# Nanobody mutations at the surface of a Listeria phosphatase

A tryptophan flanked by charged side chains marked the nanobody's site on the target, the nucleoside triphosphate/diphosphate phosphatase of Listeria monocytogenes serotype 4b. None of these binders was made or assayed; all structures and outcomes are predictions.

Target sequence: MYLPKEKEIIQIKSYKHNGKLHRTWKKTVVLKSTENIIIGGNDHTLVVEADGRKWVTREPSICYFHSDYWFNVISMIREDGIYHYCNLGTPFAVDEQALKYIDYDLDIKVFPDGRFHLLDEGEYEQHRRQMKYPDSIDRILRHNVDVLSHWILDKKGPFSPDYIDIWYEKYKEYR

Starting nanobody: EVQLVESGGGLVQPGGSLRLSCAASGFTISDYYMSWVRQAPGKGLEWIGRISEAGSTDYNPSLQSLVTISRDNSKNTLYLQMNSLRAEDTATYYCAREYPYGGGGYAYWGQGTTVTVSS

In silico complex, binder last:
């Protein structure tokens, strides 16, 4: 399998169930790369939305991808703390073009105080009907909402103290 | 459906004060960075400031002494308080919801409310 190298600059691309390109992050520095975990960092990276709108991120972010879990985590480093935006979607795949996953609409937002909210359930139900998601995908997504919630409550992985700060120091070294 | 509706604009004399409101529907306002942006006639967009999910504010340095952003989560409403208004503050004022995965981009905008500062 293709495995990006540390310090390599990659793109991240998300797709929808119907195969259409949904969102692209143009530049992410690889901080860790194993068969199971990819960690990247970016700051002021260009984002391209499905409708062609372009914008530039304003704060540093550390992104976390795991081959066994149907979520990925974008951790934003802000003055009032670390916020996490967790996408529910397929495990990542990497090729020469980009790190890629299918976005399944559901998201969890995590606040610096540890509170978290499930977002976009209405959008999920609409897309599930329109694109006819298999029941098996719905079950996996609901299971992974529970797994992700458990990670957040137990402060596991990217939610543990100092985790994001440690990787942000690596990002500053490699950028 | 996500909607943002600004209100409270109008005519105000120089030196006066005005509070603008932005009523949000279809989402919980405290889950997102929210921004105020303005556009004077014939000019580009000028960022005024933002309020974070946790309630922290950040302002355009050139406007910092003149404006205050707040919100009322029970009413799902964002506010912009403006003081010591000048003719150059004449503009259409918009509230906007930032993308949740990074600041700097705005997924949704209101229709705007117009403020005219004139004698």
């Amino acid at each position: 399998m293709y495995l990006p190298k540390e310090k390599e600059i990659i793109q991240i691309k998300s797709y929808k169930h119907n195969g259409k390109l949904h969102r692209t992050w143009k530049k992410t520095v690889v901080l860790k790369s194993t068969e199971n975990i990819i960690i990247g960092g970016n700051d002021h990276t260009l984002v391209v939305e499905a409708d062609g709108r372009k914008w530039v991120t304003r704060e540093p972010s550390i992104c976390y991808f795991h081959s066994d879990y149907w979520f990925n985590v974008i951790s934003m480093i802000r003055e009032d703390g670390i916020y996490h935006y967790c996408n529910l979607g397929t495990p990542f795949a990497v090729d020469e073009q980009a790190l890629k996953y299918i976005d399944y609409d559901l998201d969890i937002k995590v606040f610096p105080d540890g509170r978290f909210h499930l977002l976009d359930e209405g959008e999920y139900e609409q897309h599930r009907r329109q694109m006819k998601y298999p029941d098996s995908i719905d079950r996996i997504l609901r299971h992974n909402v529970d797994v992700l919630s458990h990670w957040i409550l137990d402060k596991k992985g990217p939610f543990s103290p100092d985790y994001i700060d440690i990787w942000y120091e690596k990002y500053k070294e490699y950028r | 459906e996500v909607q943002l509706v600004e209100s409270g604009g109008g005519l105000v004399q120089p030196g006066g004060s005005l509070r603008l409101s932005c009523a949000a529907s279809g989402f919980t306002i405290s889950d997102y960075y929210m921004s105020w942006v303005r556009q004077a006639p014939g000019k580009g967009l000028e960022w005024i400031g933002r309020i974070s999910e946790a309630g922290s504010t950040d302002y355009n340095p050139s406007l910092q002494s003149l404006v205050t952003i707040s919100r009322d989560n029970s009413k799902n409403t964002l506010y912009l308080q403006m003081n010591s208004l000048r003719a150059e503050d004449t503009a259409t004022y918009y509230c906007a919801r930032e993308y949740p995965y990074g600041g700097g981009g705005y997924a949704y905008w209101g229709q705007g409310t117009t403020v005219t500062v004139s004698s």

Numbering runs sequentially along each chain, not by an antibody scheme. The tryptophan, target W55, lay against Y99 and Y101 of the binder's CDR3 loop, while CDR1 and CDR2 reached the area around target K109. Each variant was built on and compared with the template, the best design up to that point.

## 1. Y101F

Binder Y101 rested against target R23, W25, W55 and Y85 and hydrogen-bonded to R23 and E49. With phenylalanine there, the variant ranked lower and was set aside. The ring kept its packing, but both hydrogen bonds went with the hydroxyl. CDR2 also lost hydrogen bonds to target D80 and Y83, so the cost may have been spread across the interface.

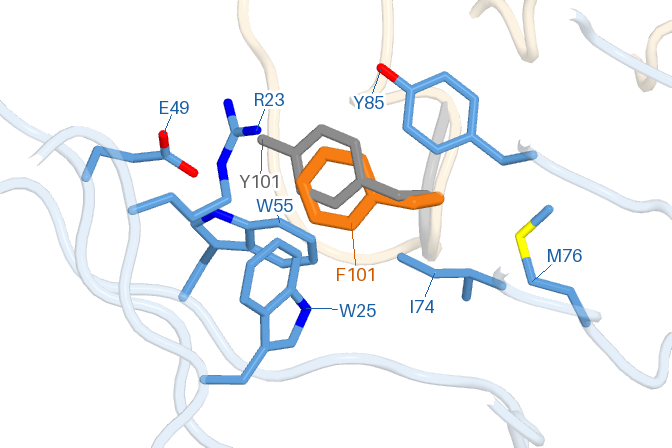
Y101F, with the old side chain in gray, the new one in orange, and target residues including R23, W25, E49 and W55 in blue. Throughout, dashed lines are the polar contacts of just the one model drawn; the text goes by what most predictions agree on, which may be fewer bonds.

## 2. D31L+P100D

In CDR1, D31 touched target H117 and L119, hydrogen-bonding to H117 and, through its backbone, to K109. In CDR3, P100 lay against target Y85. Predicted affinity increased, and this variant became the template.

L31 kept the backbone bond and settled against target F111 and H117, a reasonable setting for a hydrophobic side chain. D100 stayed on target Y85 and added a salt bridge to K109. This comparison alone could not divide the credit.

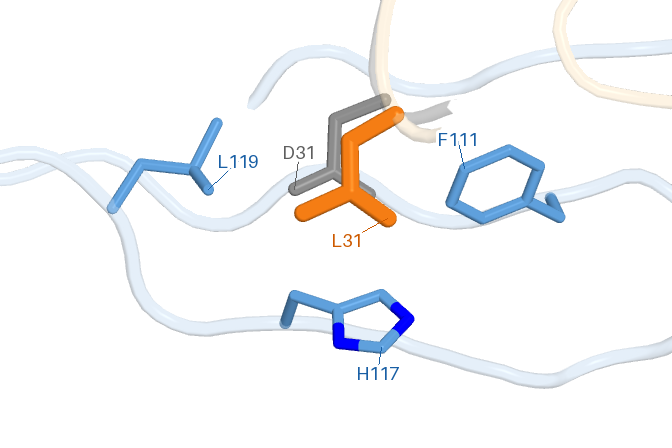
D31L beside target F111, H117 and L119.

## 3. L31V+G102I

Binder L31 leaned on target F111 and H117, while G102 in CDR3 only grazed target W55, E59, M76 and R78. The pair of mutations was predicted to be severely damaging and was dropped. The complex could not be modelled reliably, leaving no contacts to interpret. Valine may have been too short, or isoleucine may have restricted a loop that needed glycine's flexibility.

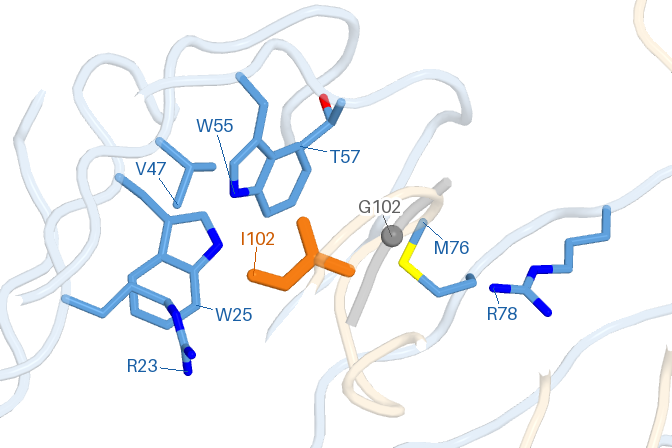
G102I with target residues including W55, T57, M76 and R78.

## 4. L31F+G102I+Y106A

Here G102I accompanied a larger residue at binder position 31, facing target F111 and H117, and a smaller one at CDR3's Y106, whose backbone bonded to target R53. The variant ranked far below the template.

F31 extended to target L119, A106 kept the backbone bond, and I102 pressed against target R58, E59 and R78. However, binder E98 lost its salt bridge to target R58, and binder Y33 left target R78. G102I was a plausible culprit in both this variant and the previous one, but was never tested alone.

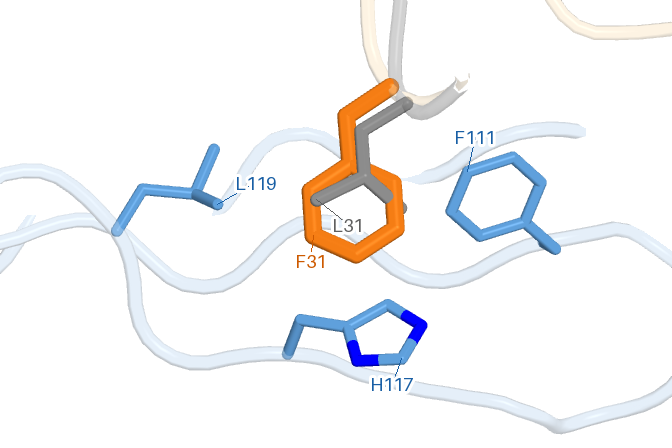
L31F beside target F111, H117 and L119.

## 5. Y101G+G103Y

Binder Y101 sat among target R23, W25, W55 and Y85, and the backbone of nearby G103 bonded to target R58 and E59. Exchanging the two residues decreased predicted affinity, so the template stood.

G101 made almost no contact. Y103 spread over target T57, R58, E59, M76 and R78, but the backbone bond to R58 disappeared, as did binder D100's salt bridge. The new packing probably could not repay the loss of the ring from the aromatic pocket.

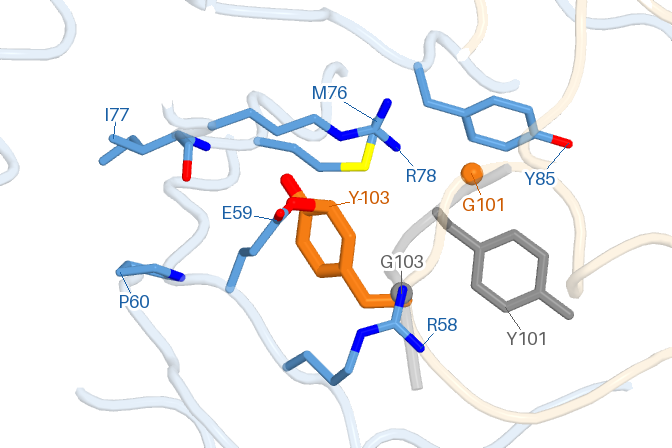
Y101G+G103Y with target residues including R58, E59, M76, R78 and Y85.

## 6. Y101F

Binder Y101, still hydrogen-bonded to target R23 and E49, again lost its hydroxyl, now in the presence of L31 and D100. This time the variant ranked higher and became the template.

F101 gave up those bonds but kept its packing and reached target I74, while binder G102 gained a backbone bond to target R58. Unlike in variant 1, no CDR2 bonds were lost, though some had already gone in variant 2. The hydroxyl's value apparently depended on how the surrounding residues seated the ring.

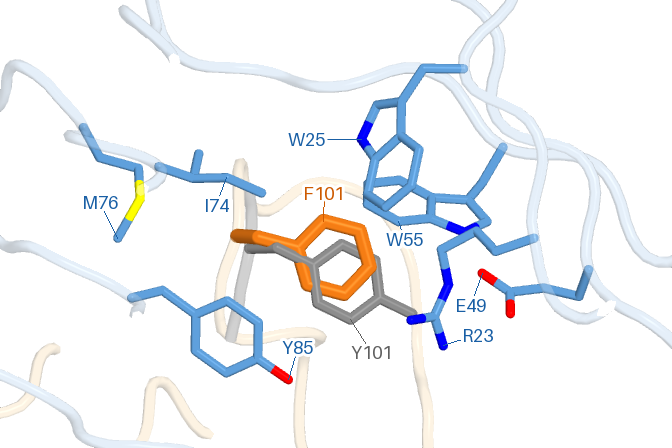
Y101F among target residues including W25, W55, I74 and Y85.

## 7. E98Q

E98 in CDR3 formed a salt bridge with target R58. Its neutral counterpart, glutamine, was predicted to be damaging and was not kept. Q98 found no lasting partner, and binder Y33 and R50 lost their packing against target R78 and R58, respectively. Because glutamine and glutamate are similar in size, the charge was probably what mattered.

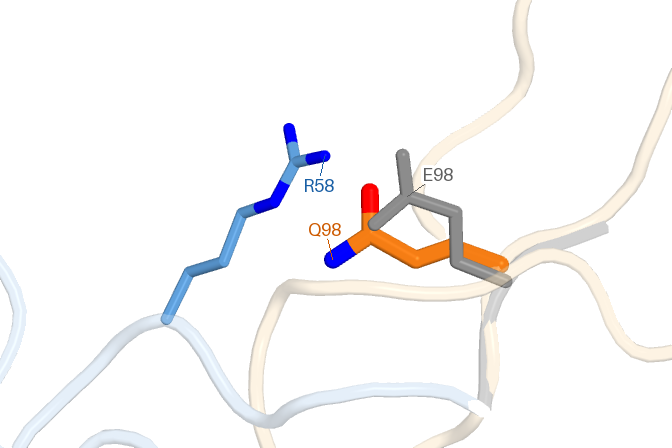
E98Q beside target R58.

## 8. L31D+A107D

Binder L31, against target F111 and H117, reverted to aspartate, and CDR3's A107, which only brushed target R53, also became aspartate. Predicted affinity decreased sharply, and neither mutation was retained.

D31 gained a salt bridge to target R115, but D107 made no stable contact. Binder E53 lost its packing against target K109 and F111 and approached the like-charged D80. Lost hydrophobic contact and poorly placed charge may have outweighed the new bridge.

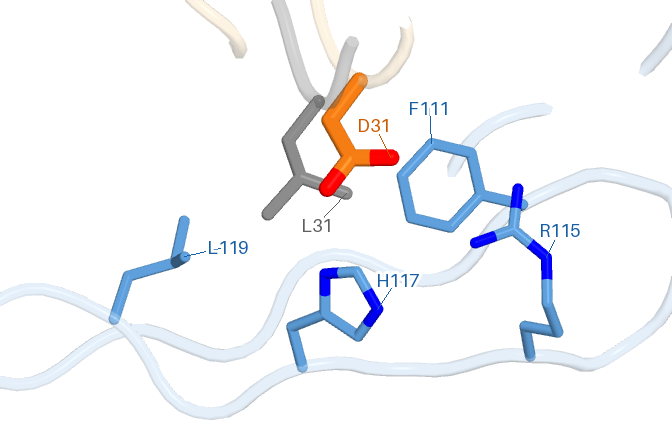
L31D with target F111, R115, H117 and L119.

## 9. G103N

Binder G103 shared a backbone-to-backbone hydrogen bond with target R58. The asparagine variant ranked lower, leaving the template in place. N103 touched R58, but that bond and binder E98's salt bridge were both lost. As with tyrosine earlier, a side chain here seemed to hinder the close approach of the two backbones.

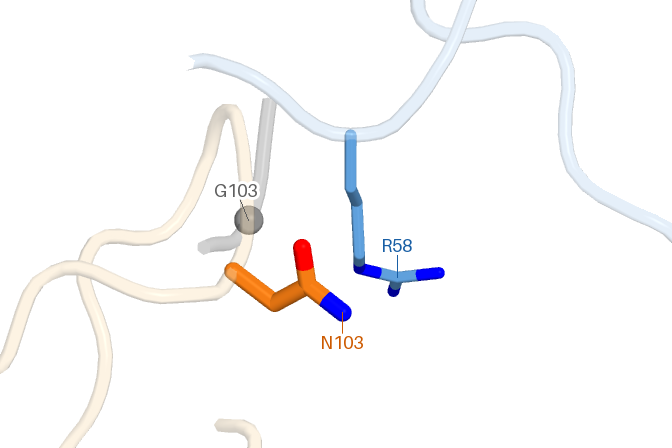
G103N beside target R58.

## 10. Y33E+F101K+G103E

Y33 in CDR1 lay against target R78, binder F101 filled the aromatic pocket, and binder G103 bonded to the backbone of target R58. With all three charged, the variant ranked much lower and was discarded.

E33 formed salt bridges with target R58 and R78, and E103 with R58. K101, however, lost contact with target W55 and sat near the positive R23, while binder D100 lost its bridge to target K109. Lysine in the pocket was a likely liability, though replacing G103 could also have contributed.

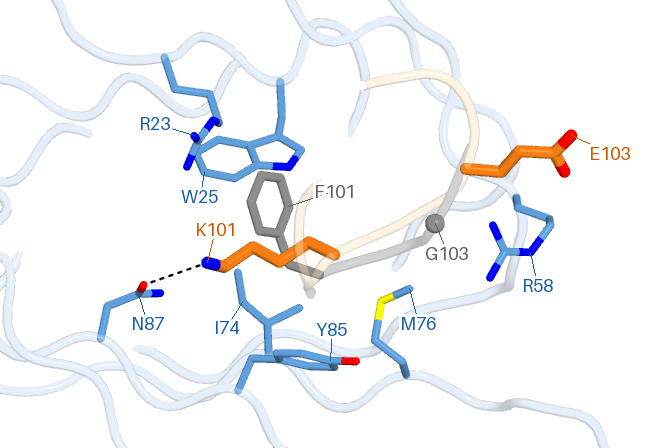
F101K+G103E with target residues including R23, W25, R58 and Y85.

## 11. D100P

Binder D100 touched target Y85 and formed a salt bridge with K109. Restoring proline was predicted to be tolerated, with no clear change in rank, and the template kept D100. P100 retained the Y85 contact without the bridge. This suggested that the bridge was dispensable and that D31L had supplied much of the gain in variant 2, although the background now differed.

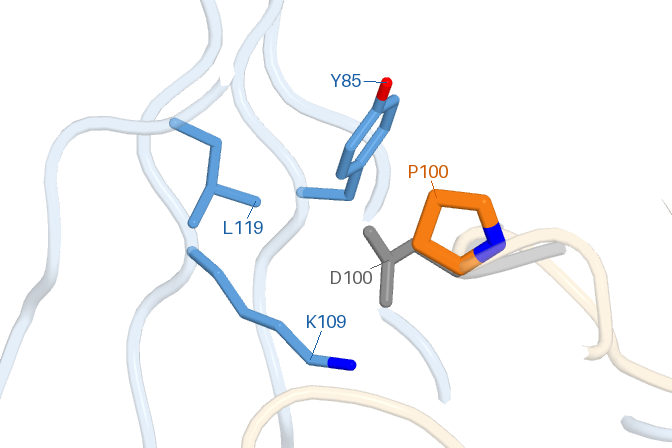
D100P with target Y85, K109 and L119.

## 12. Y99M

Binder Y99 rested on target E49 and W55 and hydrogen-bonded to E49 and R53. Methionine left predicted affinity about the same and was not adopted. M99 preserved the packing without either hydrogen bond, implying that those bonds added little.

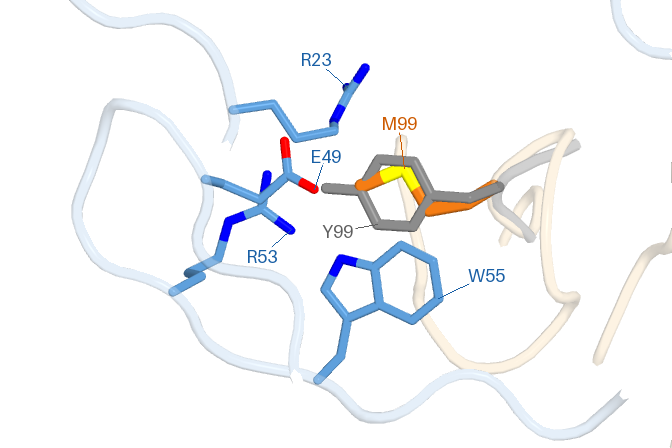
Y99M with target R23, E49, R53 and W55.

## 13. Y33E

Binder Y33, lying against target R78, now changed to glutamate on its own. The mutation was predicted to be advantageous and entered the template.

E33 kept that packing and formed salt bridges with both target R58 and R78, which apparently outweighed repulsion from the nearby target E59. The decline in variant 10 therefore probably involved its other mutations.

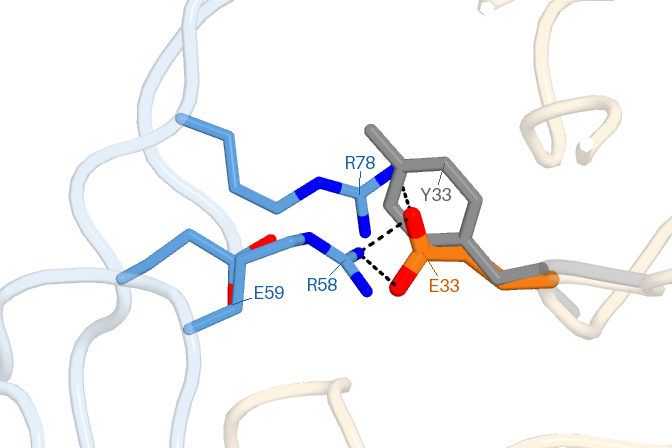
Y33E with target R58, E59 and R78.

## 14. I29L+A54M+Y106F

I29 in CDR1 had no persistent target contact, A54 in CDR2 skimmed target D80, and the backbone of binder Y106 bonded to target R53. Ranking slightly higher, the variant became the template.

L29 still made no lasting contact, and F106 lost the bond to R53. M54 reached across target Y83, P112 and D113, while binder S52 and S56 hydrogen-bonded to target D80. Better seating of CDR2 was a plausible source of the small gain, but no variant isolated A54M.

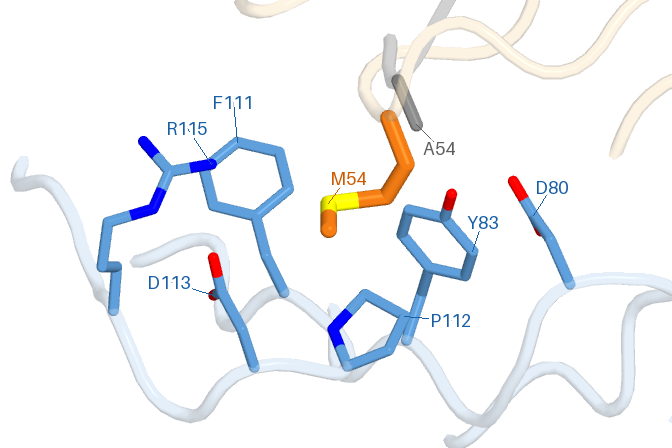
A54M with target residues including D80, Y83, P112 and D113.

## 15. Y99S

Binder Y99, against target E49 and W55 and bonded to R53, was shortened to serine. The variant ranked about level with the template, which was retained. S99 touched only W55, and binder G103 lost its backbone bonds. The contacts did not explain why these losses cost so little.

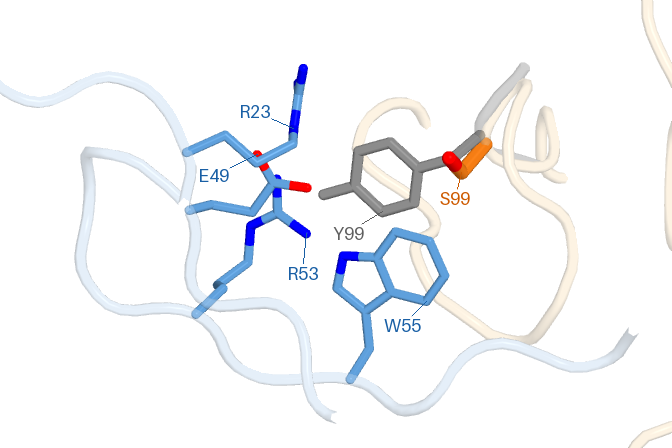
Y99S with target R23, E49, R53 and W55.

## The final design

Variant 14 was the best overall and ranked far higher than the starting nanobody, with a confidently predicted interface. It carried I29L+D31L+Y33E+A54M+P100D+Y101F+Y106F.

Final sequence: EVQLVESGGGLVQPGGSLRLSCAASGFTLSLYEMSWVRQAPGKGLEWIGRISEMGSTDYNPSLQSLVTISRDNSKNTLYLQMNSLRAEDTATYYCAREYDFGGGGFAYWGQGTTVTVSS

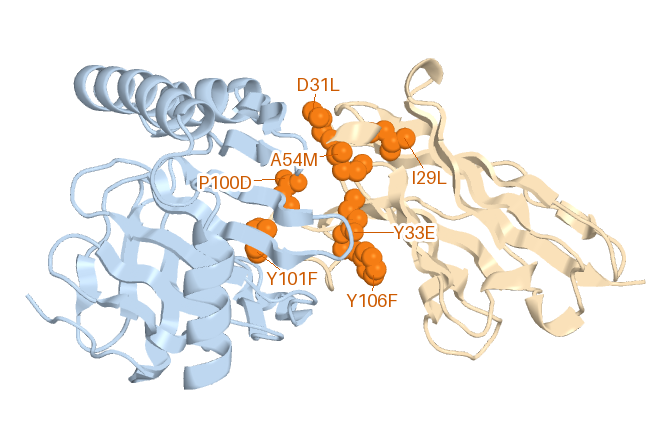
The final complex, with the target in pale blue, the binder in pale orange and side chains that differ from the start as orange spheres.

## What this target wants from a binder

The predictions favored glutamates at binder positions 33 and 98, both paired with target R58 and the first also with R78. Binder E53 bridged target R78 and K109, but was never varied. Alongside these charges, the models favored leucine at 31 against target F111 and H117, and an aromatic ring at 101 among target W25, W55 and Y85. Phenylalanine outranked tyrosine there only once L31 and D100 were present. Methionine at 54 may have helped a little, while positions 99 and 100 tolerated quite different side chains.

The predictions argued against neutralizing E98 or replacing G103. On the weaker evidence of combined mutations, they also disfavored isoleucine at 102, glycine or lysine at 101, and aspartates at 31 and 107. Added contacts and salt bridges were a poor guide when they came at the expense of existing packing or charge pairs.